Researcher: The target is an HTH gntR-type domain-containing protein: MEAIRPVRRTLLRDRAYEVIRDAIVGGELEPGAVVRDGELAERLGLSRAPVRQAFSRLVDEGLLESKPQSYTRVTPLLTADVRDAAAVVGALHELVTRTGVPRLTTEGVRAMRAANERFAAAVGAGDVDGALRADDALHDVLVEAAGNGAAAATIARYTPLIRRLERRRFGESSCRSAGLHERLIDACAAGDAEEAVRVTAEIWRTLADLADDD

The starting binder is a nanobody: QVQLVESGGGSVQAGGSLRLSCAASGKDLIITGAGWFRQAPGKEREGVAALNVITLSTYYADSVKGRFTVSLDNAKNTVYLQMNSLKPEDTALYYCAANLDYRRVGLDPSTWDYWGQGTQVTVSA

Predicted structure:
Amino acid sequence: MEAIRPVRRTLLRDRAYEVIRDAIVGGELEPGAVVRDGELAERLGLSRAPVRQAFSRLVDEGLLESKPQSYTRVTPLLTADVRDAAAVVGALHELVTRTGVPRLTTEGVRAMRAANERFAAAVGAGDVDGALRADDALHDVLVEAAGNGAAAATIARYTPLIRRLERRRFGESSCRSAGLHERLIDACAAGDAEEAVRVTAEIWRTLADLADDD
Amino acid sequence: QVQLVESGGGSVQAGGSLRLSCAASGKDLIITGAGWFRQAPGKEREGVAALNVITLSTYYADSVKGRFTVSLDNAKNTVYLQMNSLKPEDTALYYCAANLDYRRVGLDPSTWDYWGQGTQVTVSA
């Protein structure tokens, strides 16, 4: 038993939230699956309070739905909800790209290229989680450069809904994104914010098309 | 970090049963994957059984399906392997394993982070 060591202010509710969110996004907790906070708390070796707090956040974010005195379930994967989330997230990525490109450093561009190399390698290996993490890392460079906390928070709120669909259809749309990533990075390196925004729009339109092809 | 302590090994005649236990301990620990592996003399370590703590999905090697059962007692933070209808070929050193990442739960030893010291199971003909 180690002494108390805060993981940079990580709370059990935040850890429980992350574990459950990732299980929903990964499909281990399938759409429509009934979940109970007491049962999951027992599985994870936690009290009910942090798990109940995690459930509340997951309900607010649209990953769980709760009917009083009936059930709490993983929400269905509705392509319309993903399409709507993708439209909002796409618009915000266009905004952070427009404002982030002029502020991007040489080190930022290198980070984007490294992330895209990891993305391409993960796609080639069939490593879905690795590919999605690398995609996040690539776009996060621009989100951070833009410095818009409201945009960042909103993107983070809706990204899990989008990842649920992307994970199910991995390999169809992600391969196109690798090529579009190269174009985005080249535009960023050239300081061409207009081209970077255009490519960003195409990336997220491709995702919206995936949601329409259900 | 995570400490895993196995118990319950021993000798038994073919057709017998044994129950292995694995006590897990650690600060602020959320174990999401638990598994059992074995290594017979002259062979590579192989996956026997695994449990995804989030979904309660289980995975078994073909050679043990229907005879072995993996389970978890959350109150005791203890993982079990119930072994029934034991055969001489089940003789091996059995290891408990744990993961904090449920997505790496499976029968491939290379995907597991934490390991116990092992407990010997010997099945005589």

Where do they meet, numbering each chain sequentially?

Modeller: Mainly on the target's helices around Arg15 to Ala23 and Glu42 to Leu44, and on loops carrying Glu28, Leu29 and Leu46. All three binder CDR loops take part. Every structure and outcome here is computed, with no experimental confirmation. Each trial mutates the best design so far, called the template.

Researcher: Where does the V53Y variant land relative to the starting template?

Modeller: Far above it in the predictions, so it becomes the template. In CDR2, Val53 rests against target Arg43, while Tyr53 makes a backbone hydrogen bond to it. Binder Ile54 gains target Leu44, although framework Asn74 loses a hydrogen bond. The loop may simply sit better.

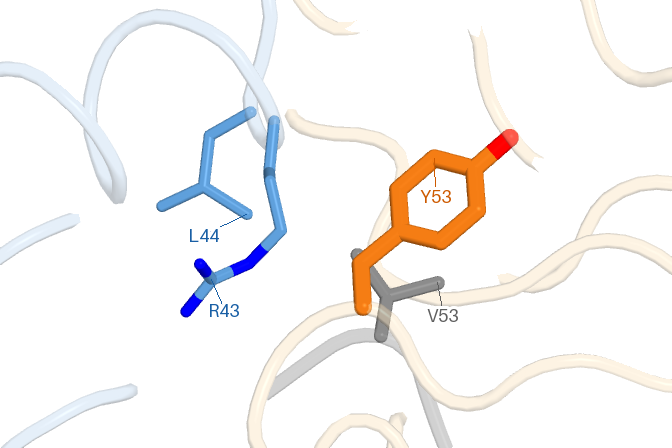
V53Y beside target Arg43 and Leu44, with the old side chain gray, the new one orange and target residues blue. These views use one predicted model apiece and draw its polar contacts as dashes; some don't hold up in repeat predictions, and the text doesn't count them.

Researcher: How would binding shift if the binder took on N52Q?

Modeller: It is predicted to strengthen, and the mutation is kept. Asn52 in CDR2 has no stable partner, whereas Gln52, one methylene longer, reaches target Glu28 and hydrogen-bonds to it. Binder Thr55 does too. That apparently outweighs losing Tyr53's backbone bond and some packing by binder Ile54.

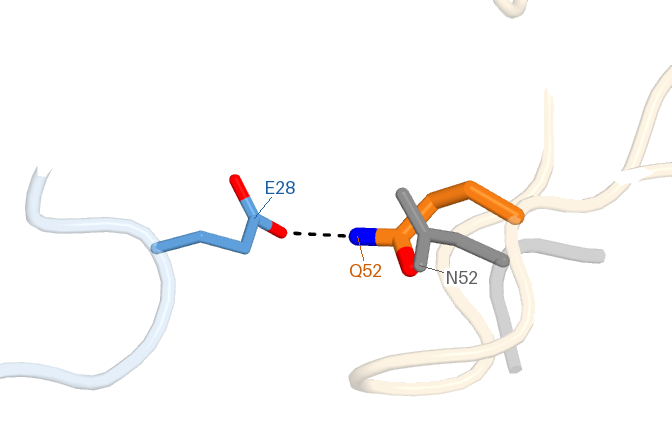
N52Q beside target Glu28.

Researcher: How does L100V alter the way the binder recognises the target?

Modeller: Predicted recognition is essentially unchanged, so the template stays. Neither leucine nor valine at this CDR3 position makes lasting contact, which may be why shortening it matters little.

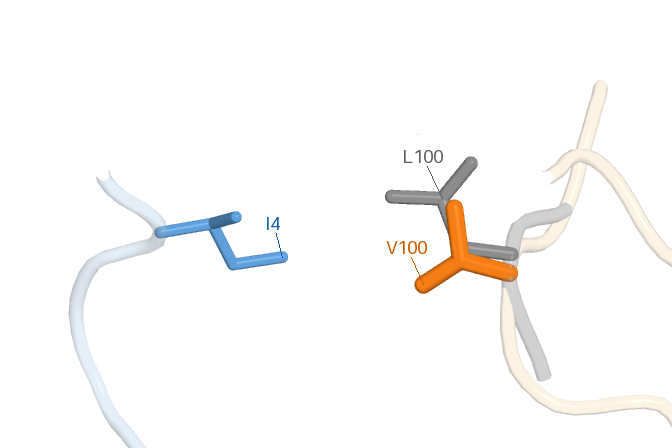
L100V with target Ile4.

Researcher: Does the L56A variant outperform the template at binding?

Modeller: No, it is predicted to underperform. Leu56 in CDR2 lies against target Arg43, which alanine hardly reaches. Binder Gln52 and Thr55 also lose their hydrogen bonds to target Glu28, though others form. Covering arginine's long side chain seems to take some bulk.

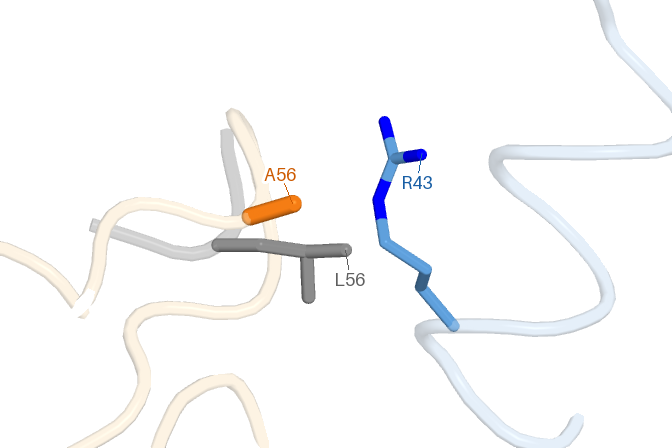
L56A beside target Arg43.

Researcher: Where does a variant with D28S, L29N, Y53L and T55S land?

Modeller: Far below the template, as modelled. In CDR1, binder residue 28 loses its backbone hydrogen bond to target Arg15, and residue 29 its faint contact there. In CDR2, Leu53 only grazes target Arg43, while Ser55 preserves the bond to target Glu28. Binder Arg103 loses a salt bridge with target Asp22. No single mutation can be blamed.

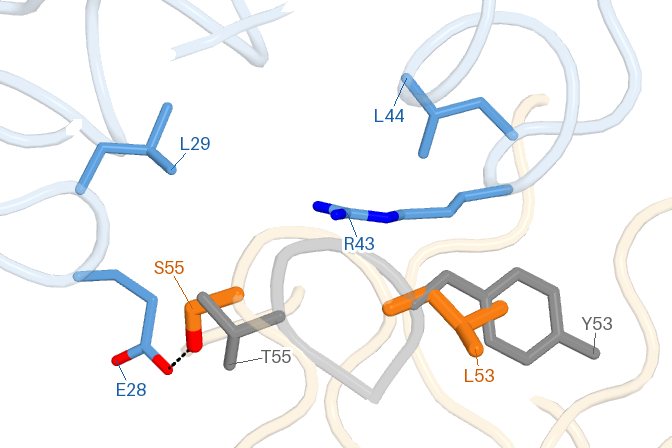
T55S and Y53L among target Glu28, Leu29, Arg43 and Leu44.

Researcher: How would binding shift with I31Y?

Modeller: It is not expected to shift, and the template stands. Both side chains at this CDR1 position merely brush target Leu44, so the ring seems to have little to grip.

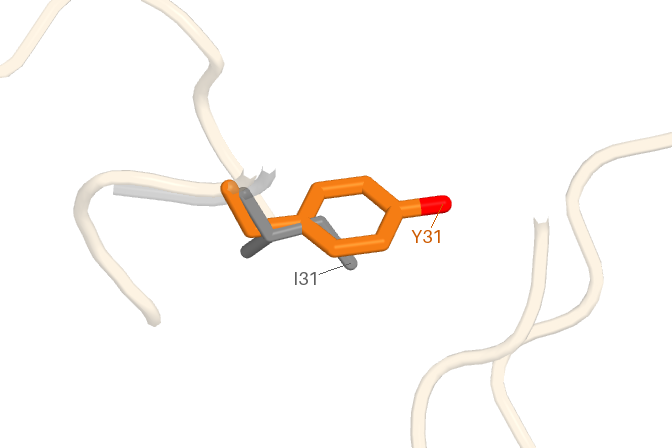
I31Y, with no target residue near enough to draw.

Researcher: How do Y53V, L56W, L100I and D101N together alter recognition?

Modeller: Predicted recognition improves, and all four enter the template. Binder Val53 and Trp56 keep their predecessors' contact with target Arg43. In CDR3, two previously idle positions reach target Arg15, Ile100 through a backbone hydrogen bond and Asn101 only lightly. Binder Ile54 picks up target Val19 and Ala23, while Gln52 in CDR2 loses its hydrogen bond. Tryptophan's broad ring generally suits arginine, but this trial isolates neither that mutation nor the return to valine.

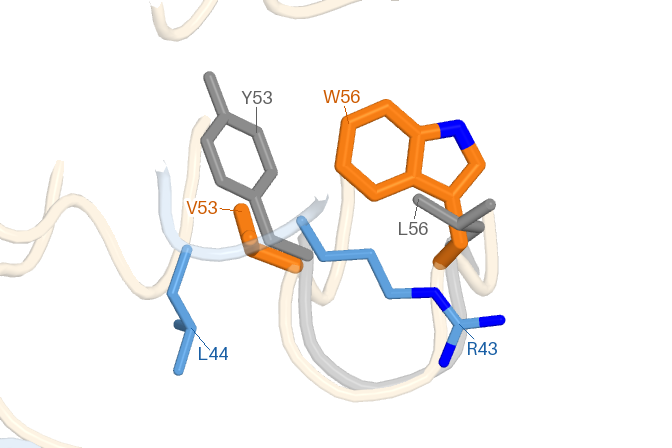
Y53V and L56W beside target Arg43 and Leu44.

Researcher: Does the N101W variant outperform this template?

Modeller: No, they are predicted to perform alike, so Asn101 stays. Tryptophan turns a glancing contact into packing against target Arg15 and Glu18. The contacts do not explain why this brings no gain.

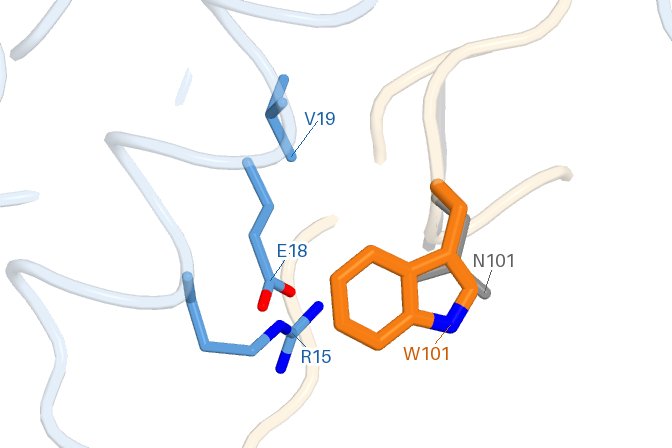
N101W near target Arg15, Glu18 and Val19.

Researcher: Where does the combination of I31V, T55V, I100V and R104Y land?

Modeller: On par in the predictions, so it is not adopted. Binder positions 31 and 100 keep their contacts. Val55 still touches target Glu28 but lacks the hydroxyl to bond with it. In CDR3, Arg104 has a salt bridge to that glutamate and a hydrogen bond to target Gly26's backbone, while Tyr104 just skims target Asp129. Removing a positive charge near target Arg167 may offset these losses.

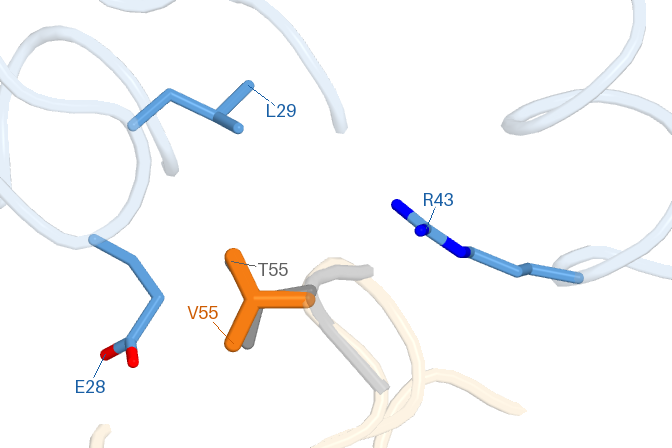
T55V near target Glu28, Leu29 and Arg43.

Researcher: How would binding shift if the binder took on Y102L?

Modeller: It is predicted to weaken. Either CDR3 residue lies across target Asp22, Ala23 and Glu28, but leucine cannot make tyrosine's hydrogen bond to Glu28. Binder Thr55 and Arg104 each lose a hydrogen bond too, suggesting that the tyrosine supports a wider polar network.

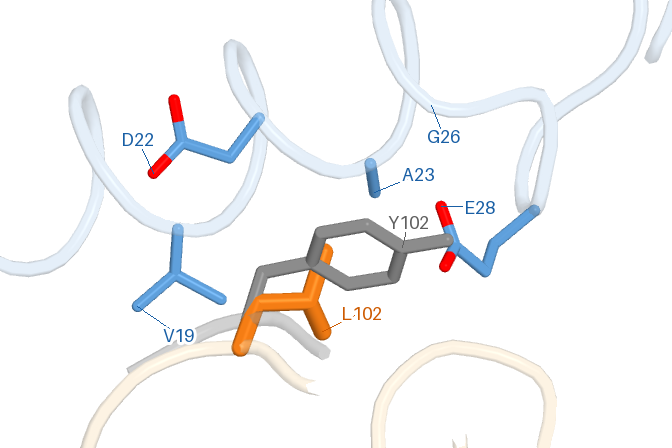
Y102L among target Val19, Asp22, Ala23, Gly26 and Glu28.

Researcher: How does V53D alter recognition?

Modeller: Modelled recognition worsens. Binder Val53 sits against target Arg43, whereas aspartate scarcely meets it or neighbouring Leu44, and no salt bridge appears. Binder Ile54 also slips off target Val19. The new charge probably fails to repay the lost packing.

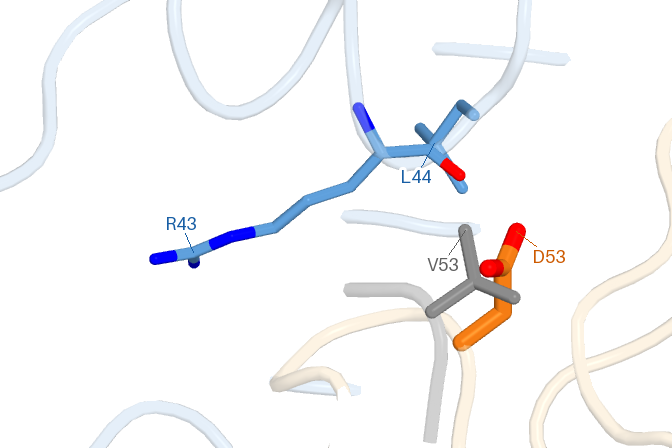
V53D beside target Arg43 and Leu44.

Researcher: Does the T55D variant outperform the template?

Modeller: No, it is expected to bind less well. Binder Thr55 hydrogen-bonds to target Glu28, and aspartate instead sets one negative charge beside another. Repulsion is the likelier cause, since valine also gives up that bond yet is tolerated in combination.

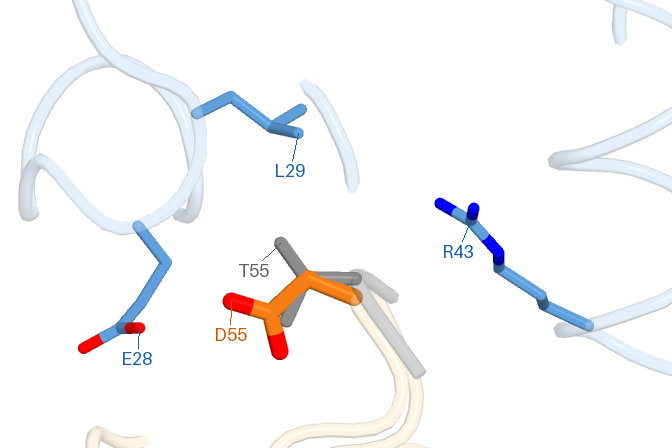
T55D near target Glu28, Leu29 and Arg43.

Researcher: Where does the V53W variant land relative to the template?

Modeller: Far below it, by prediction. Tryptophan keeps target Arg43 and adds Leu44, but binder Ile30, Ile54 and Asn74 lose target Leu46, Val19 and Gly45, respectively. Tyrosine helps here in the starting design, so rings as such are not the problem. The larger indole may displace its neighbours, perhaps especially with binder Trp56 present.

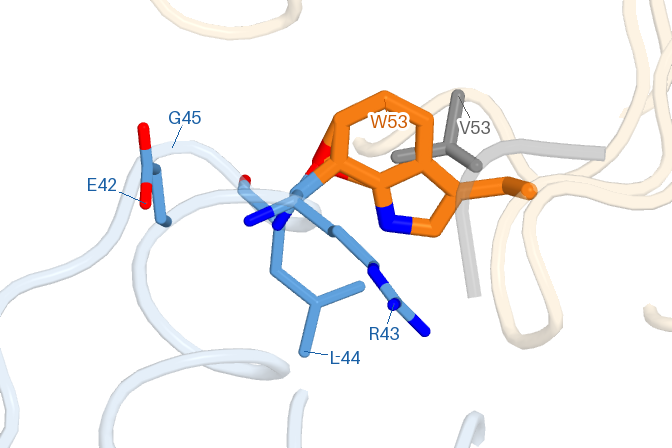
V53W among target Glu42, Arg43, Leu44 and Gly45.

Researcher: How would binding shift with T32L, Q52S, W56G and R104S?

Modeller: It is expected to weaken. Binder Leu32 retains threonine's contact with target Val19, and Ser52 trades packing for a hydrogen bond to target Glu28. Gly56, lacking a side chain, all but leaves target Arg43. Ser104 exchanges bonds with target Gly26 and Glu28 for bonds with target Asp129 and Arg167. The lost bulk at 56 echoes L56A, though its share is uncertain.

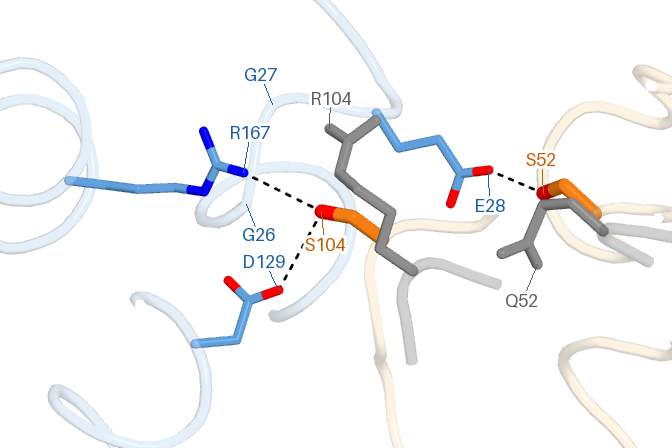
R104S and Q52S among target Gly26, Gly27, Glu28, Asp129 and Arg167.

Researcher: How do I54G, T55Y, W56D and Y102H alter recognition?

Modeller: Predicted recognition worsens greatly. The variant cannot be placed reliably, so its contacts are unknown. In the template, Ile54 covers target Val19, Ala23 and Leu29, Trp56 covers target Arg43, and binder Thr55 and Tyr102 bond to target Glu28. Replacing all four plausibly removes too much support.

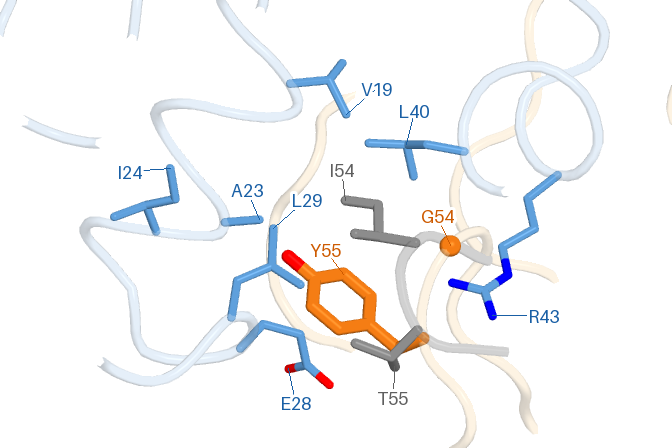
I54G and T55Y laid onto the template's pose, with target Val19, Ala23, Ile24, Glu28, Leu29, Leu40 and Arg43.

Researcher: Which design is best overall?

Modeller: The template from the seventh trial, predicted to be far better than the start, with a confidently modelled interface. It carries N52Q, L56W, L100I and D101N, with position 53 back at valine: QVQLVESGGGSVQAGGSLRLSCAASGKDLIITGAGWFRQAPGKEREGVAALQVITWSTYYADSVKGRFTVSLDNAKNTVYLQMNSLKPEDTALYYCAANINYRRVGLDPSTWDYWGQGTQVTVSA

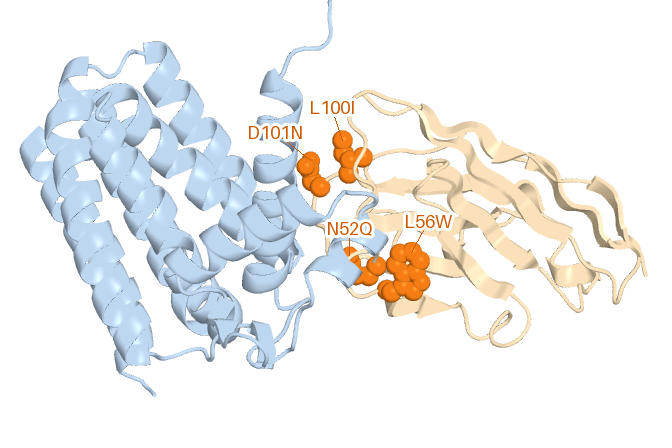
The final complex, with the target pale blue, the binder pale orange and side chains that differ from the start as orange spheres.

Researcher: What does this target want from a binder?

Modeller: The predictions favor nonpolar packing alongside hydrogen bonds to target Glu28. Binder Ile30 and Ile54 cover the hydrophobic patches, though neither is varied alone. Target Arg43 appears to want a bulky partner at binder position 56, such as leucine or tryptophan. Around target Glu28, the favored binder residues are glutamine at 52 for reach, threonine at 55, and tyrosine at 102 for its ring and hydroxyl. Binder position 53 takes tyrosine or valine depending on its neighbours, while 31, 100 and 101 look tolerant. The predictions argue against aspartate at 53 or 55, tryptophan at 53, a tiny residue at 56 and leucine at 102.